The target was a 2'-5' RNA ligase family protein from Nocardia.

Target sequence: MTFADDSTIGELVDKIAPTLTRMPTMEPVAREGLHITVQGIGFTDEVTPADIDRIGEAAMQRLADRAPFDVLLGPPTVDVETIGMPVADPAGFEDVRDNLQLAIADVWGIGHVPEYGDPFTPHLSLAYSTGVAPLPSLEHLVERDGLADLRHTERVEAVSLIELNRDHHRYEWREVLQVPMLGADR

Starting minibinder sequence: GFEEFKKKVKEELEKLKEEFKKMTEEERMEAARKFVKKVKKIPEVREYLKSFKDKGIYAILRYLYNFMRENGFKDAKKSRALMIEIRAELKK

All structures and binding effects described here came from computation, and none was measured.

The first design made the swap L61H in the starting binder, and predicted binding worsened sharply. L61, on binder helix 4, had only grazed target M60 and L182, yet with histidine there the binder could not be placed reliably. Such light contacts did not explain the loss, though a polar ring may have suited this greasy spot poorly. The start remained the template, meaning the best design so far, on which each new one was built.

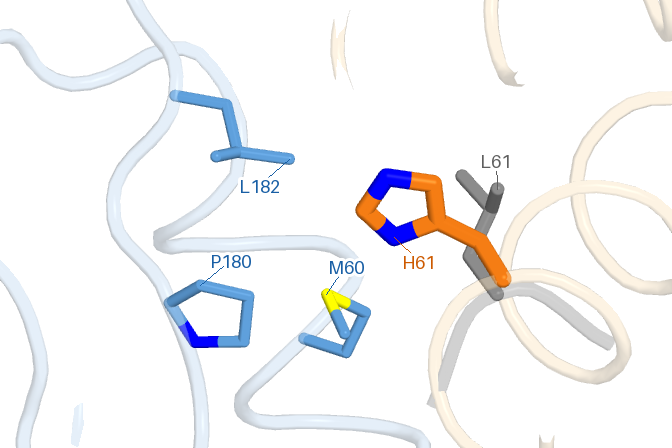
L61H is shown with the old side chain in gray, the new one in orange, and target M60, P180 and L182 in blue. Dashes in these pictures mark polar contacts in a single prediction; the discussion ignores those that don't recur across predictions.

K6I+L61K+N66F was predicted to be highly unfavorable for binding, and gave no dependable complex. In the template, K6 on helix 1 formed a salt bridge with target D53, while N66 on helix 4 rested against target L177 and hydrogen-bonded to the Q178 backbone. The swaps removed both polar groups and put a charge at binder position 61, beside hydrophobic target residues. Any of these could have contributed.

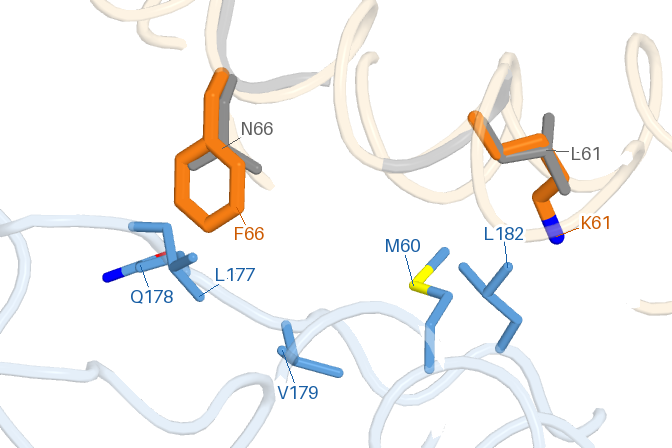
N66F and L61K are laid onto the template's pose near target M60, L177, Q178 and L182.

With Y65S+N66D+R87D, the binder was expected to bind far less tightly. Its position on the target became uncertain. Binder Y65 had lain against target Q178 and P180, and R87 on helix 5 had paired with target D65 and bonded to the backbone of A64 and L182. Serine lacks the ring, and aspartate side chains cannot donate hydrogen bonds as those of binder N66 and R87 could, so several losses probably added up.

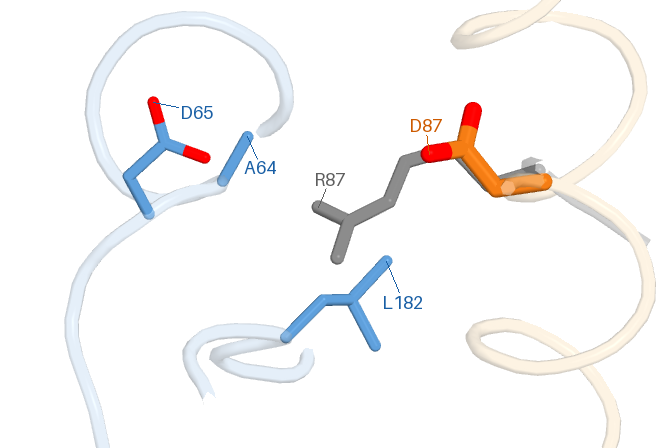
R87D is laid onto the template's pose beside target A64, D65 and L182.

Next came Y63V+Y65R+R69G. Relative to the template, predicted affinity was greatly lowered, and no trustworthy binding mode emerged. The swaps replaced three polar contacts on helix 4: hydrogen bonds from Y63 to target D53 and from Y65 to target Q178, and a salt bridge from R69 to target E175. Glycine may also have loosened the helix, but the effects could not be separated.

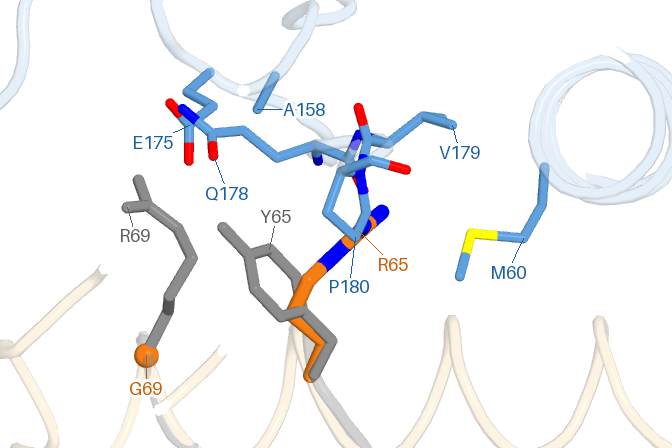
Y65R and R69G are overlaid on the template's pose near target E175, Q178 and P180.

The complex with the binder bearing N66S was predicted to be tighter than with the template. The contacts did not explain why. Serine gave up the asparagine's hold on target L177 and Q178 and made no lasting contact of its own. Binder Y65 gained contact with target A158 but lost its hydrogen bond to Q178, and binder R87 lost its bond to target A64. This design became the template.

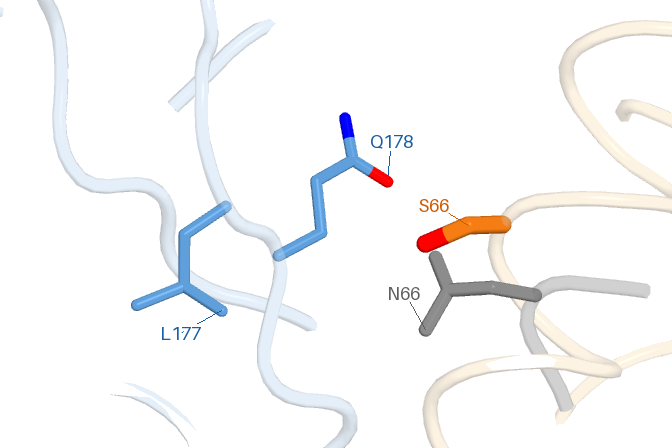
N66S is shown beside target L177 and Q178.

Modeled next was F2E+R62F+S66N, which appeared to enhance binding greatly. Binder R62 had formed a salt bridge with target D53 and touched G56, M60 and L177. Phenylalanine gave up the bridge but lay against all of these, plus target E57 and V179, suggesting that a flat ring suited the partly hydrophobic surface between the target's helix and strand. Binder N66 regained its original contacts.

On helix 1, F2 had scarcely reached target D53, and E2 sat near the like charge of target E57. Binder K6 moved its salt bridge from target D53 to E57, also nearing the positive R54, while binder K10 paired with target D53. The ring was a plausible source of the gain, but it was not tested alone. All three swaps were carried into the new template.

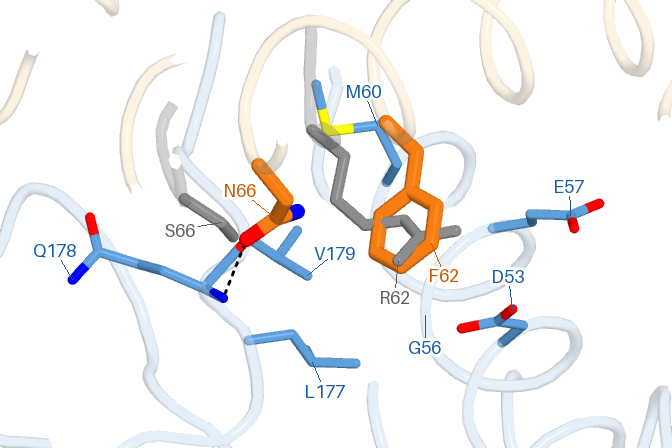
R62F and S66N are shown with target D53, G56, E57, M60, L177, Q178 and V179.

For E25N, predicted binding held. This position on binder helix 2 made no persistent contact with the target as either residue, so its charge probably mattered little. The swap was not kept.

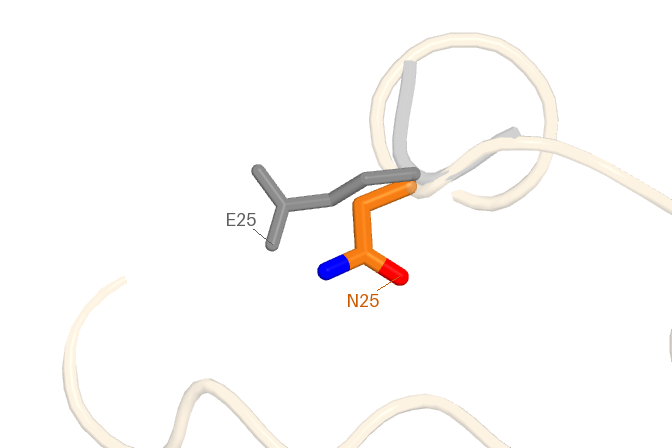
E25N is shown with no target residue near enough to draw.

Y63W was neutral for predicted binding. In this template, Y63 lay against target E57 and hydrogen-bonded to it, and tryptophan did both as well. One aromatic hydrogen-bond donor seemed to stand in for another, and the template kept its tyrosine.

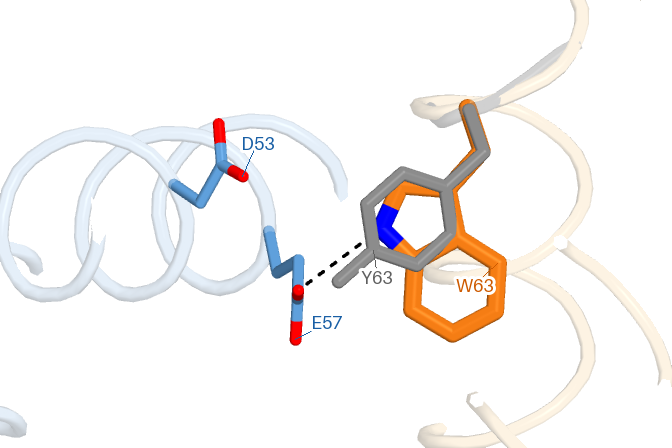
Y63W is shown beside target D53 and E57.

With D54E, the binder was expected to bind about as tightly as the template. Either acid at this helix 4 position only brushed target Q61. The longer side chain kept the charge and found no new partner, and the template stayed as it was.

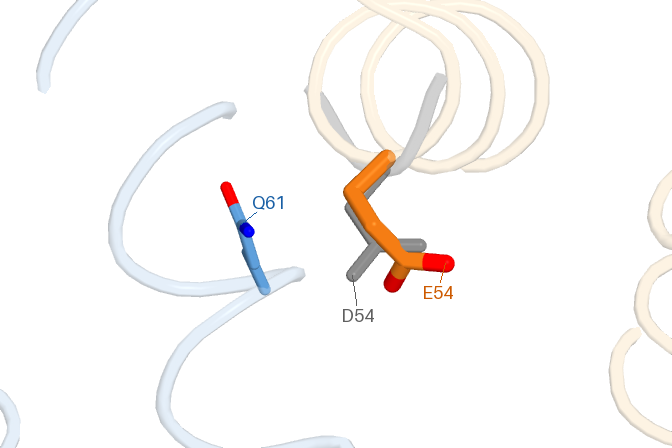
D54E is shown near target Q61.

The next design carried F62M+N66L+R69L. Relative to the template, its computed affinity was lowered. Binder M62 still touched target G56, E57 and M60, but no longer D53, L177 or V179. The leucines kept contact with target L177 and Q178, yet could not make the hydrogen bonds to Q178 or the salt bridge to E175. Narrower packing and lost polar contacts may have acted together, and the swaps were dropped.

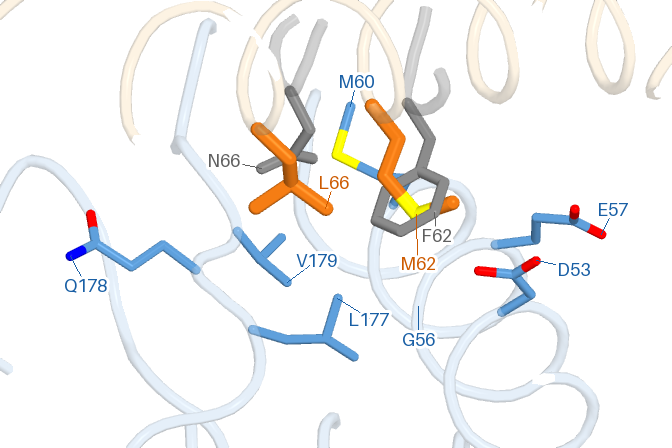
F62M and N66L are shown with target D53, G56, E57, M60 and L177 through V179.

The complex with the binder bearing Y63M was likely no different in predicted strength from the template's. Methionine lost the tyrosine's packing and hydrogen bond with target E57 and held on to nothing else, which suggested that those contacts contributed little. The template was unchanged.

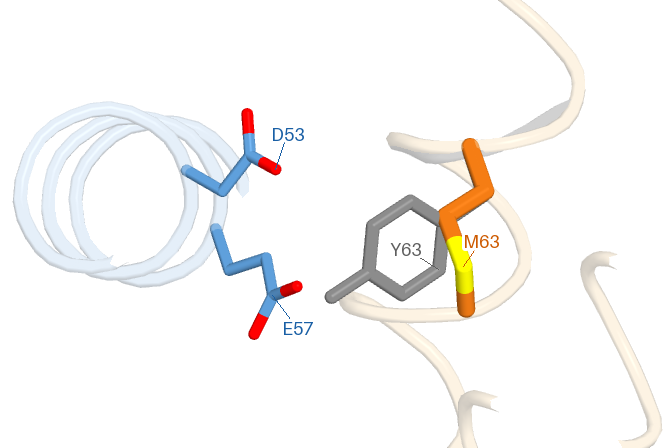
Y63M is shown near target D53 and E57.

When F62Y+Y65M+R69M was modeled, it appeared to leave binding unaffected. Binder Y62 kept much of the ring's packing and added a hydrogen bond to target D53. Binder M65 lay against target M60 and P180, and binder M69 touched target Q178 without bridging to E175. The hydrogen bonds to target Q178 went too, including that from binder N66. These polar links seemed dispensable here, although the new contacts may have offset their loss. The design was not adopted.

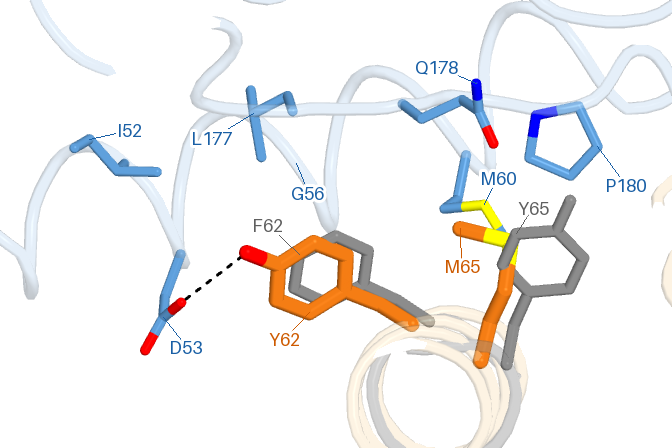
F62Y and Y65M are shown with target D53, G56, M60, L177, Q178 and P180.

In the case of Y65D+R69H+K77H, predicted binding worsened greatly. Binder D65 and H69 hardly reached target E175, Q178 and P180, where tyrosine and arginine had made close contact. On helix 5, K77 had only skimmed target E157, whereas H77 hydrogen-bonded to it and to target D6. Those bonds evidently did not compensate. Lost packing along the target strand was a plausible cause, though the salt bridge from binder K10 to target D53 also disappeared. The template was retained.

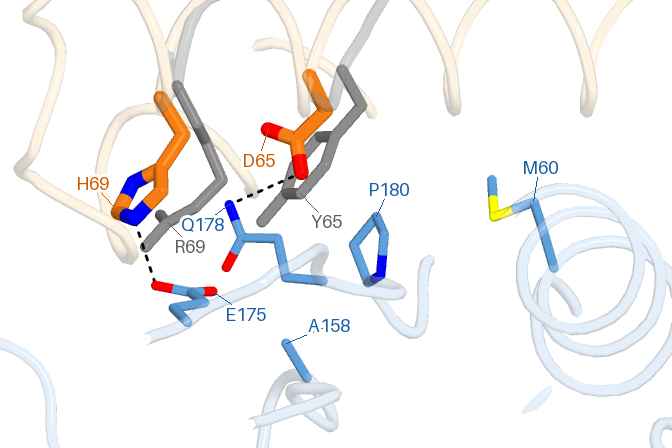
Y65D and R69H are shown near target E175, Q178 and P180.

E2Q+Y58F+F62K was computed to be neutral for binding. Binder Q2 removed the like charge near target E57, and binder F58 covered target M60, Q61 and A64 just as tyrosine had. Binder K62 touched less than the ring did, but lay along target G56 and M60 and formed a salt bridge and a backbone hydrogen bond with D53. Better charge pairing may have balanced the lost packing. None of the swaps was kept.

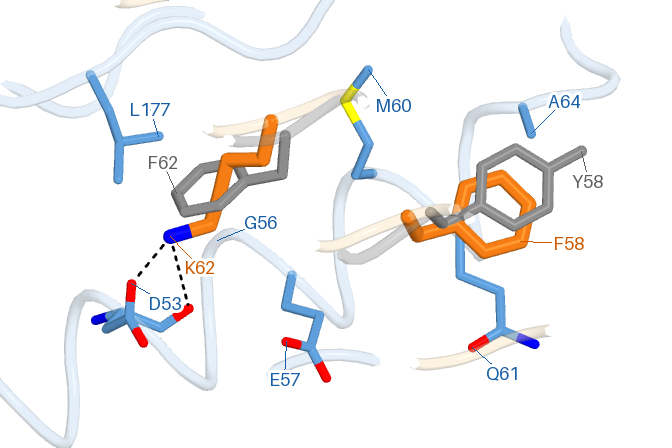
F62K and Y58F are shown with target D53, G56, M60, Q61 and A64.

With A59R+K77Y+I84L, the binder was expected to bind about as tightly as before. Binder A59 had touched target E57, and arginine added a salt bridge to it, while binder F62 lost contact with target D53. Binder Y77 made no stable contact, and L84 sat against target L182 as isoleucine had. The added bridge came with no net gain, perhaps because water competes for surface charges, and the template stood.

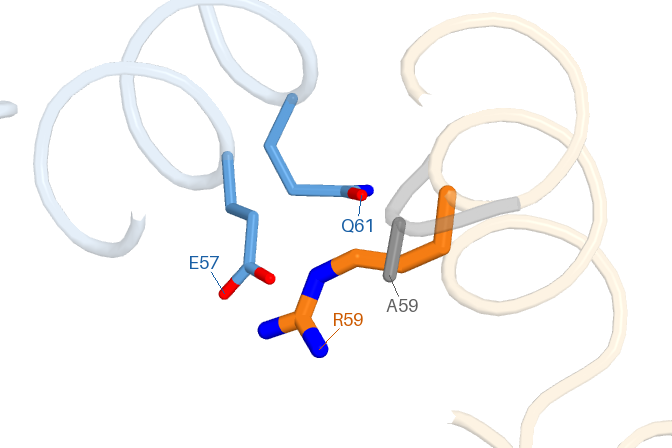
A59R is shown beside target E57 and Q61.

Another design combined E30K+F52N+A88E. Its predicted affinity was neither raised nor lowered appreciably. These binder positions, in helix 2, a loop and helix 5 respectively, had no sustained contact with the target before or after, which probably explained their tolerance. The swaps were left out.

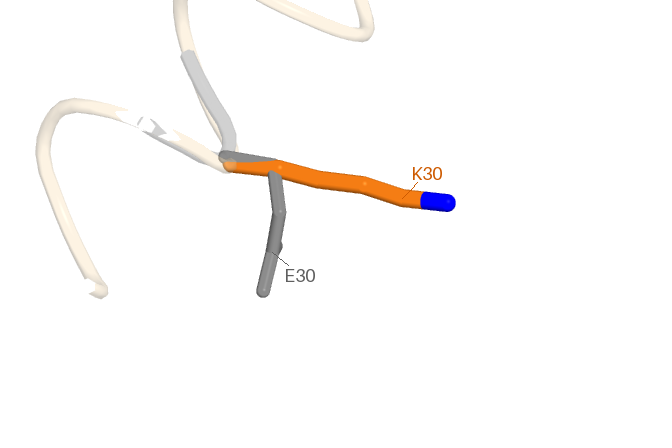
E30K is shown with no target residue within drawing range.

The complex with the binder bearing F62R+N66M+R69T was predicted to be looser than with the template. Binder R62 formed a salt bridge with target D53 but lacked the ring's contacts with E57, L177 and V179. Binder M66 touched target L177 without bonding to the Q178 backbone, and the short T69 lost the bridge to target E175 and scarcely reached Q178. As with F62M+N66L+R69L, a poorer grip on the target strand may have been responsible, with no single swap isolated.

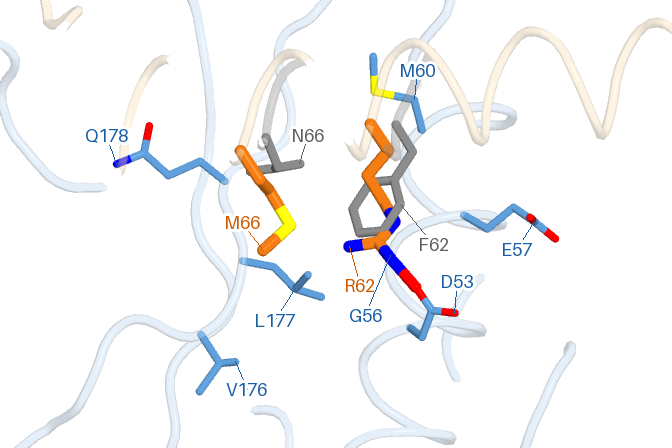
F62R and N66M are shown with target D53, G56, E57, M60, L177 and Q178.

The best design overall was the template produced by F2E+R62F+S66N. Because S66N restored the original residue, it differed from the start only by F2E+R62F. It was predicted to bind far better than the start, with a confidently modeled interface.

Final sequence: GEEEFKKKVKEELEKLKEEFKKMTEEERMEAARKFVKKVKKIPEVREYLKSFKDKGIYAILFYLYNFMRENGFKDAKKSRALMIEIRAELKK

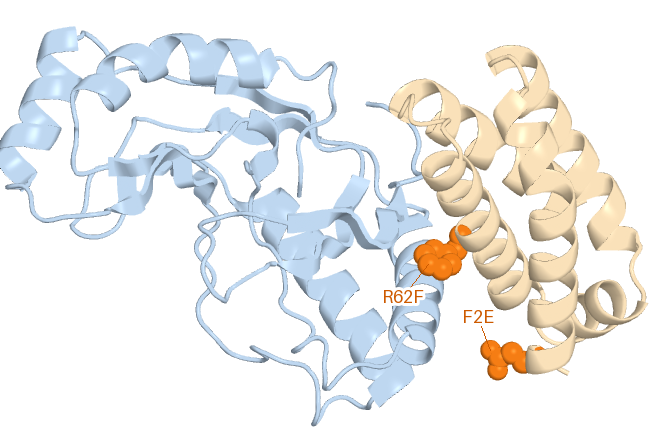
The whole final complex is shown with the target in pale blue, the binder in pale orange, and the side chains that differ from the start as orange spheres.

Overall, the predictions favored a binder whose helix 4 spanned the target's D53 to A64 helix and its E175 to P180 strand. At binder position 62 they favored phenylalanine, which reached both. Tyrosine and lysine, each bonding to target D53, matched it in the company of other swaps. The best-performing designs also had an aromatic ring at binder position 58, leucine at 61, and side chains long enough to pack on the strand at 65 (tyrosine or methionine) and 69 (arginine or methionine). Small, polar, uncharged residues suited position 66. On helix 5, the best design used R80 and R87 to bond to the target backbone, and hydrophobic M83 and I84 to cover target L182, although these positions were tested little or not at all.

The predictions were largely indifferent to single swaps at binder positions 54 and 63 and to those away from the interface. They disfavored histidine at 61, combinations that put a charged or small polar residue at 65, and combinations that replaced F62 and R69 while making position 66 hydrophobic.